Q: The target is a DarT domain-containing protein from Acinetobacter: MRFPQELLTGIWHTTSIERFNKILETGYILAEPDISDESRWGNSSGSMHYPYVRKLGGISLFDFRYFSPSKYSRQFSLSSWRYFVPVIEKWGTSIWIEIDYESLGNNFIPGNCLVKQWEHEKAWKHTIMPHIEAASMIPISTNLFKRVMISTSEYKKLKLYNF

The starting nanobody, numbered sequentially, is: DVQLVESGGGLVQPGGSLRLSCAASESLASISQVAWYRQGPGEQRELVAVISILGNTFYADSVKGRFTISRDNAKNMVYLLMSNLRPEDTAVYYCNRNGEDPWGQGTQVTVSS

Backbone model:
């Protein structure tokens, strides 16, 4: 099982078809609600898995601009990026939206900066996708979308999504 | 859990200014973001402005340069300063955490000559 080559060099947001349709209707990607850990995580995992980007009120992005899947795998187990980057069999259908991150300016937190901020704050009770997670601290207009891709178990790879 | 209450609406002439207030029921410093939305007669609710916990601001194109969102954590307040108001800005204005239920009652802004 190999890293999706279509994602390399880009900044991406992933979402469901249902959420993508809402994004098209409203014109924006919006941040997830900030809710209490008890209200959201009423499971055994608790607050330890509450994402750092969500704590900041940001929108989680994948920063693959300088990403090397082979180098990442040598530093971590083969499955480490697989826990963060959905594969078709595990995640079902997903939409991948390439973002014009340069238009976000100072509201974009690059992946190398986000992990350093997380470490500096000692935010250990909040999860991060180290070195691959970036953030937008503002809503992302659909005008900033570049390529939109879809992955399904049926296709077994990313395809351009016509919408 | 967290309640946001809008106030400061009213009747104003075109070109006028108005400041809306959003009072939070608990510490604003723990609220990751607050947004202003508006809904005109017969229209869908639309995003106006957002302020993040880090102080990042976002404005819809229709209000950019005319409206200013700010937060005062000491007072648990978020403000929307509206300047150079136009009849098209007439709407019920809501503050909300992420554009999801529940919504407050809003505050009416009417721009009329």
């Amino acid at each position: 099982m190999r890293f999706p080559q279509e994602l390399l060099t880009g900044i991406w947001h992933t979402t469901s078809i249902e959420r993508f349709n809402k994004i098209l209707e409203t014109g924006y990607i919006l941040a997830e609600p900030d809710i209490s850990d008890e209200s959201r995580w009423g499971n055994s995992s608790g607050s330890m898995h509450y994402p750092y980007v969500r704590k900041l009120g940001g929108i989680s992005l994948f920063d693959f601009r300088y990403f090397s899947p082979s180098k990442y795998s040598r530093q971590f187990s083969l499955s480490s990026w697989r826990y963060f980057v959905p594969v078709i069999e595990k995640w079902g259908t997903s939409i991948w939206i390439e973002i014009d991150y340069e238009s976000l300016g100072n509201n974009f937190i690059p992946g190398n900066c986000l992990v350093k901020q997380w470490e500096h704050e000692k935010a250990w009770k909040h999860t991060i996708m180290p070195h691959i997670e970036a953030a937008s601290m503002i809503p992302i207009s659909t005008n900033l979308f570049k390529r939109v891709m879809i992955s399904t178990s049926e296709y077994k790879k990313l395809k351009l999504y016509n919408f | 859990d967290v309640q946001l209450v809008e106030s400061g609406g009213g009747l104003v002439q075109p070109g006028g200014s108005l400041r809306l207030s959003c009072a939070a029921s608990e510490s604003l410093a723990s609220i990751s973001q607050v947004a202003w939305y508006r809904q005109g007669p017969g229209e869908q609710r639309e995003l106006v402005a957002v302020i993040s916990i880090l102080g990042n601001t976002f404005y819809a194109d229709s209000v950019k340069g005319r409206f200013t969102i700010s937060r005062d954590n000491a007072k648990n307040m978020v403000y929307l300063l509206m300047s150079n108001l136009r009849p098209e800005d007439t709407a019920v204005y809501y503050c909300n955490r992420n554009g999801e239920d529940p919504w407050g009652q809003g505050t009416q802004v009417t721009v009329s000559s």

A: All structures and binding effects here are computed, and would take experiments to confirm.

Q: Does Q33Y+F58W+N98W do anything to binding?

A: Yes, it greatly weakens predicted binding. In the parent, Q33 in CDR1 hydrogen-bonds to the target's G57 backbone, F58 in CDR2 rests against target Y28, I138 and P139, and N98 in CDR3 meets target P33. Three larger side chains may crowd these loops, but no reliable pose emerges to show it.

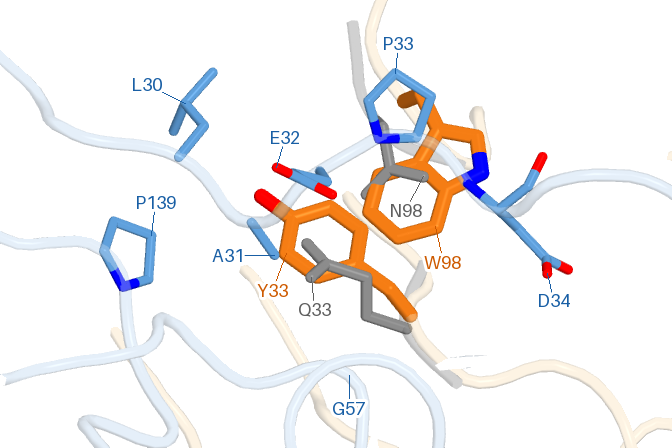
N98W and Q33Y near target P33, D34 and G57, with old side chains gray, new ones orange and target residues blue. Only one of the repeated predictions is pictured each time, with dashes for its possible hydrogen bonds; only those that persist from model to model count as bonds in the text.

Q: Would S52N+N56Y+T57I bind better or worse than the parent?

A: Better, by prediction, so this becomes the parent. In CDR2, S52 only grazes target M137, whereas the longer N52 hydrogen-bonds to its backbone. Y56 gives up a hydrogen bond to target N107 but lays a broad ring against N107 and M137. I57, like the threonine, just brushes target I138. The gains apparently outweigh the losses, which include Q33's hydrogen bond.

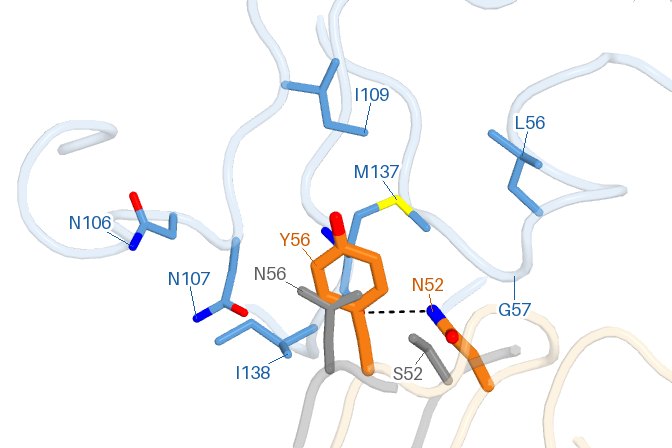
N56Y and S52N beside target N107 and M137.

Q: Claim: I53H+L54Y+R97K makes a better binder. Agree or disagree?

A: Disagree; it is predicted to bind far worse, with no dependable pose. The binder's I53 and L54 both lean on L56 in a target helix, and R97 in CDR3 forms a salt bridge with target D34. Polar rings may suit that leucine poorly, and lysine keeps the charge without arginine's reach.

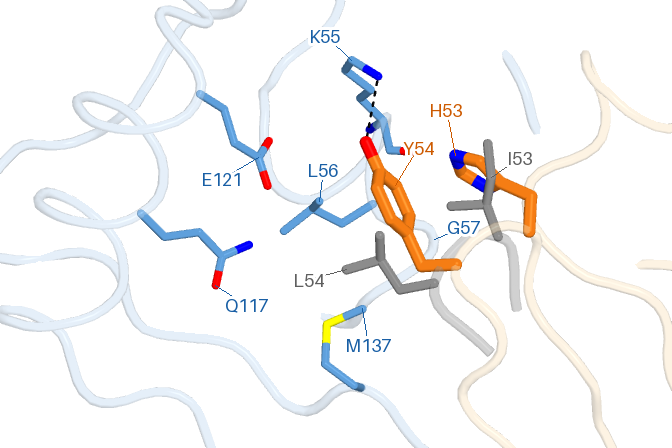
L54Y and I53H near target K55, L56 and M137.

Q: What does S30N+D101G do to binding?

A: It strengthens predicted binding, and both replacements are kept. Neither original residue holds a steady contact. N30 in CDR1 now skims target D34, G101 in CDR3 stays clear, and the binder's S32 gains a backbone hydrogen bond to D34. CDR1 may be sitting better, though the contacts don't reveal which replacement helps.

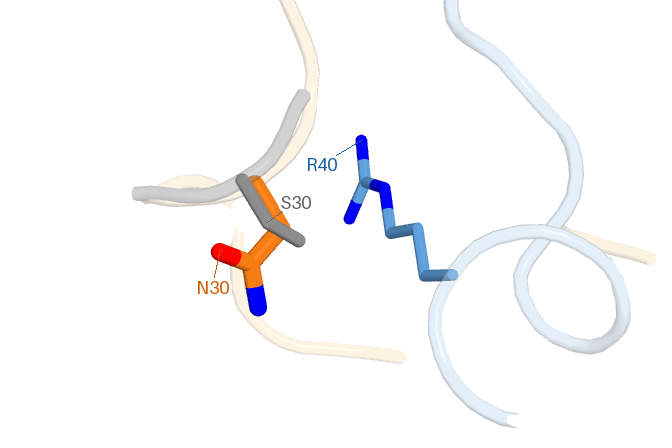
S30N with target R40.

Q: Is L54R+Y56Q+F58L better or worse than the parent?

A: Much worse in the prediction, which finds no convincing pose. A charge replaces the leucine against target L56, and CDR2 loses the rings covering target N107, M137, Y28 and P139. Too little packing surface may remain.

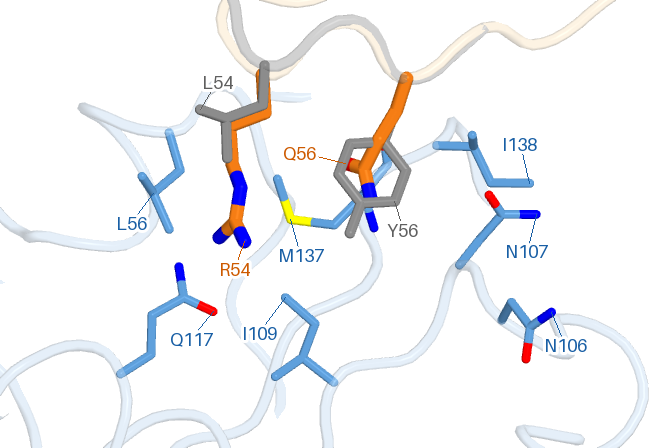
Y56Q and L54R laid onto the parent's pose, near target L56, N107 and M137.

Q: Suppose I claim that L54N+N98K+G99F improves on the parent.

A: I disagree; computed binding drops. N54 trades packing on target L56 for a hydrogen bond to its backbone. K98 still meets target P33, and F99 reaches target L30, where glycine had no lasting contact. The new contacts may not repay the lost nonpolar packing.

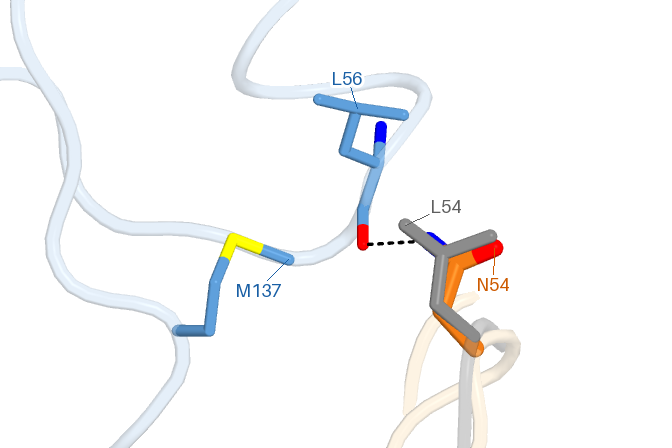
L54N beside target L56 and M137.

Q: Does E26H+I57F+F58E affect binding?

A: Yes, predicted binding falls sharply, and the pose is uncertain. The parent's E26 in CDR1 has no steady partner and I57 is marginal, so F58E is the natural suspect: it offers a charge to the largely nonpolar Y28, I138 and P139 of the target. It isn't tested alone, however.

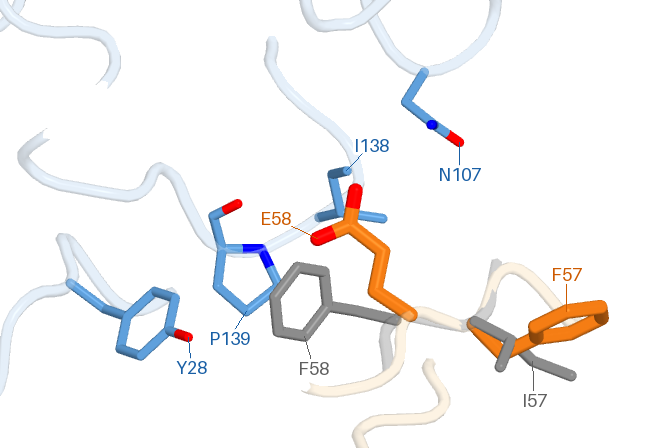
F58E and I57F laid onto the parent's pose, near target Y28, I138 and P139.

Q: If I order L54R+F58I+R97V, should I expect better or worse binding?

A: Far worse, according to the prediction, with no trustworthy pose. The binder loses the leucine against target L56, the flat ring against Y28 and P139, and the positive charge paired with D34. Any of these could account for it.

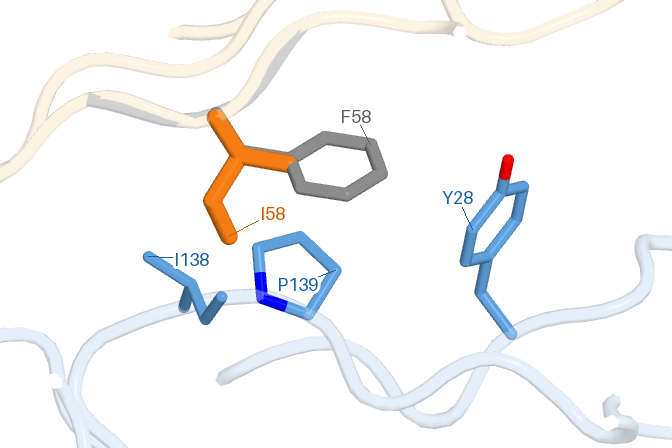
F58I laid onto the parent's pose, beside target Y28, I138 and P139.

Q: Claim: S32P+I57V+F58N binds better than the parent.

A: Disagree; it is predicted to be much weaker, and no clear pose forms. The binder's S32 hydrogen-bonds to target D34 through backbone and side chain, while proline has neither a backbone NH nor a hydroxyl. V57 trims a marginal contact, and N58 puts a small amide where the ring packed.

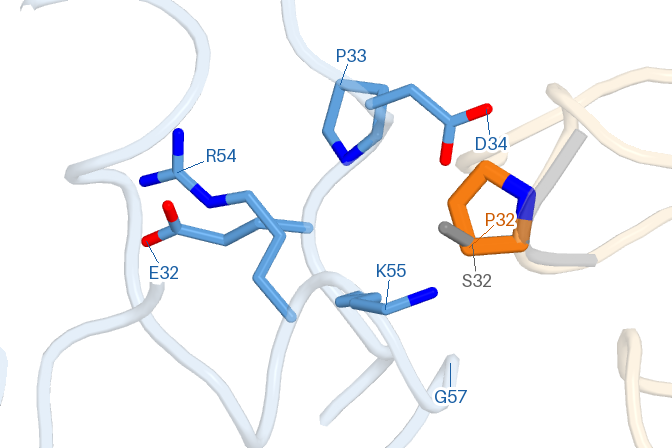
S32P laid onto the parent's pose, near target D34, R54 and K55.

Q: Does I53T+Y56M+F58L change binding?

A: Yes, it causes a large predicted loss, leaving no credible pose. Threonine offers target L56 less nonpolar surface than isoleucine. Methionine and leucine are hydrophobic but lack the flat faces of Y56 and F58, suggesting that shape matters along the target's M137 to P139 loop.

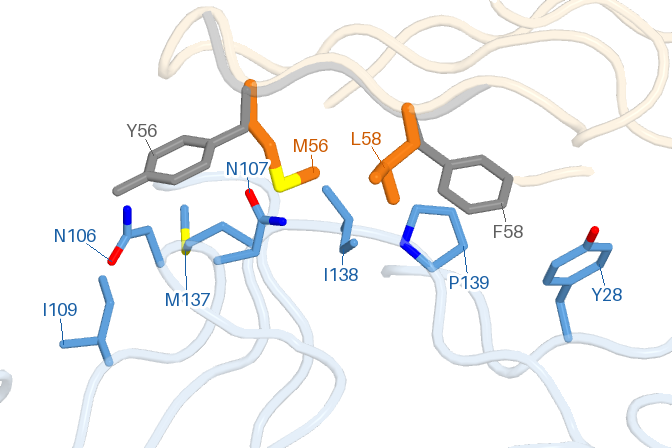
Y56M and F58L laid onto the parent's pose, near target Y28, M137 and P139.

Q: Better or worse than the parent: L54E+Y56W+E100D?

A: Far worse, as modelled, and without a settled pose. E54 brings a charge to target L56, and tryptophan may be too bulky for tyrosine's place against target N107 and M137. D100 shortens a CDR3 residue that only grazed target K22.

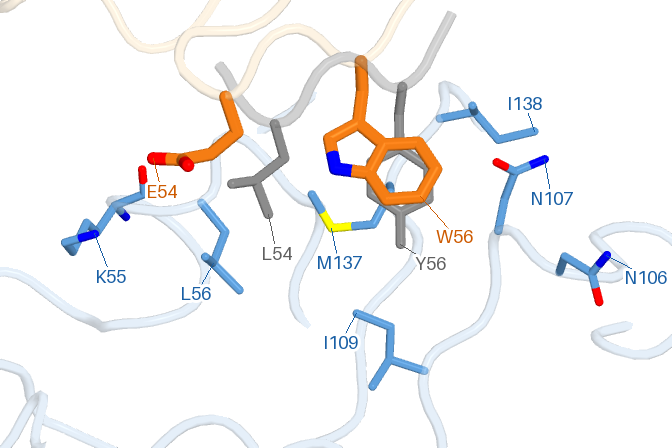
Y56W and L54E near target L56, N107 and M137.

Q: Do you agree that L54P+G99S+E100D is a better binder?

A: Yes, it is predicted to bind better and becomes the parent. P54 nestles against target M137 as well as L56, and may stiffen CDR2. S99 lightly touches target L30, while D100 has no steady partner. The binder's S32 gains a hydrogen bond to the target's K55 backbone, although I53's packing and an N52 hydrogen bond, both with target L56, disappear. Proline is a plausible contributor, but isn't isolated.

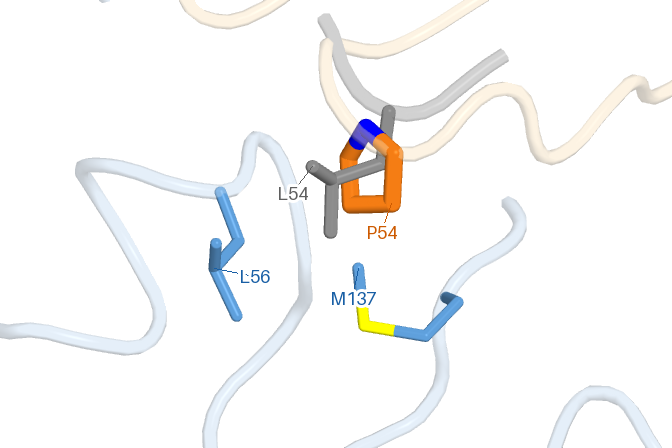
L54P against target L56 and M137.

Q: Does F58I+R97S+N98Y have any effect on binding?

A: Yes, predicted binding weakens greatly, with no reliable pose. The ring against target Y28 and P139 goes, and a bulky tyrosine takes the place beside target P33. S97 removes a like charge near target R40, but also the salt bridge to D34, probably a poor trade.

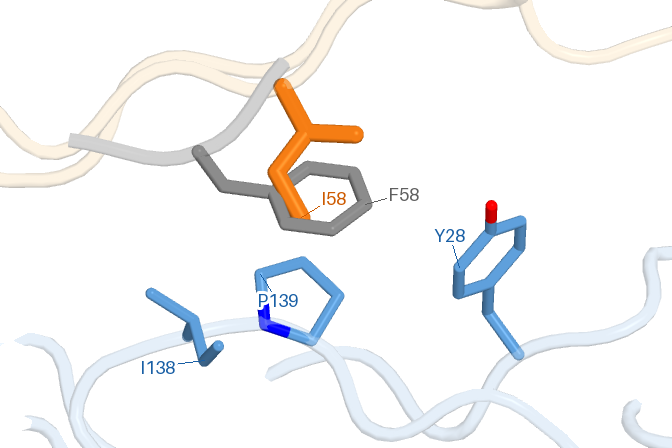
F58I beside target Y28, I138 and P139.

Q: Would ordering Y56L+N98S give me a better or worse binder?

A: A much worse one, by prediction, whose pose is unresolved. Leucine may cover target N107 and M137 less well than tyrosine, and serine may fall short of target P33. This design keeps F58 and R97, so those residues alone seem insufficient.

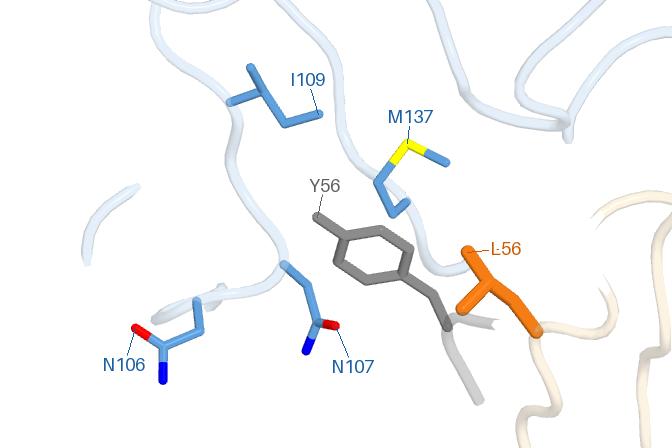
Y56L beside target N107 and M137.

Q: Claim: R97Y+D100G beats the parent.

A: Disagree; computed binding is far worse. R97 packs against target D34 and pairs with its charge, whereas Y97 holds no steady contact. Position 100 has none before or after. That points to the lost salt bridge, though glycine could also loosen CDR3.

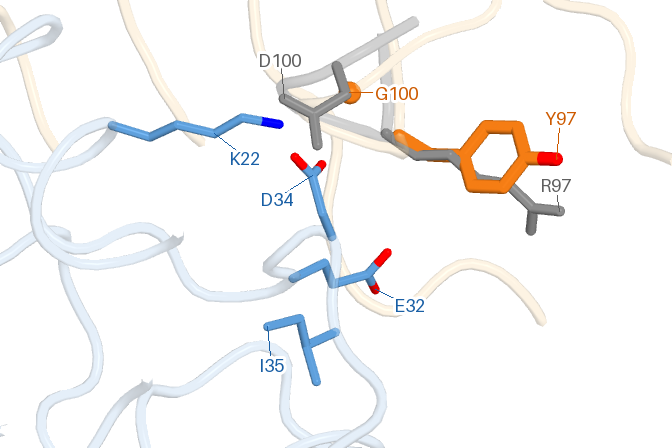
R97Y and D100G with target K22, E32, D34 and I35.

Q: Does P54V+S99P+D100I do anything to binding?

A: Yes, it weakens predicted binding considerably. V54 only brushes target L56 and M137, where proline sat snugly. P99 packs against target L30 more than serine did, and I100 finds no partner. The binder's N52 and I53 regain their contacts with target L56, but N52 leaves target G57, and S32 loses its hydrogen bonds to the backbone of target R54 and K55. Those losses may outweigh the gains.

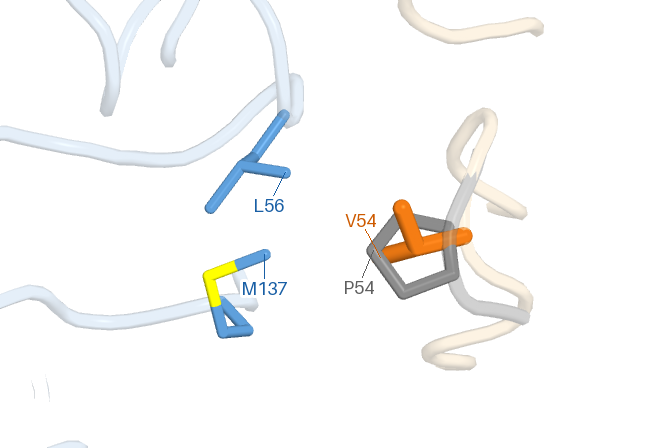
P54V beside target L56 and M137.

Q: Which design is best overall?

A: The one combining S52N+N56Y+T57I, S30N+D101G and L54P+G99S+E100D. It is predicted to bind far better than the start, with moderate confidence in its interface.

Its sequence is: DVQLVESGGGLVQPGGSLRLSCAASESLANISQVAWYRQGPGEQRELVAVINIPGYIFYADSVKGRFTISRDNAKNMVYLLMSNLRPEDTAVYYCNRNSDGPWGQGTQVTVSS

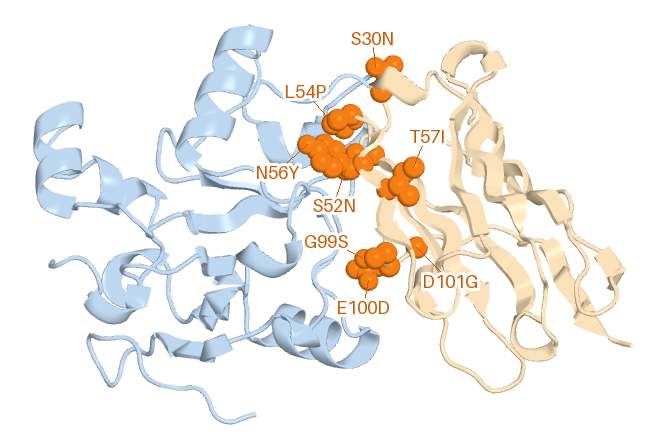
The final complex, target pale blue and binder pale orange, with side chains that differ from the start as orange spheres.

Q: What does this target want from a binder?

A: The predictions favor an aromatic and nonpolar face over the target's loops: the binder's F58 and framework L47 on Y28 and P139, V50 on P139, and Y56 on N107 and M137. They favor a compact proline at 54 against target L56 and M137, with asparagine at 52 bonding to the M137 backbone.

On the polar side, they favor arginine at 97 pairing with target D34, and serine at 32 bonding to D34 and the backbone of target R54 and K55. The binder's N98 adds a contact with target P33.

They discourage replacing F58 or R97, moving away from Y56, or putting a charge at 54, and extra packing on target L30 does not rescue a design. Since replacements always come in groups, each preference for a single position remains an inference.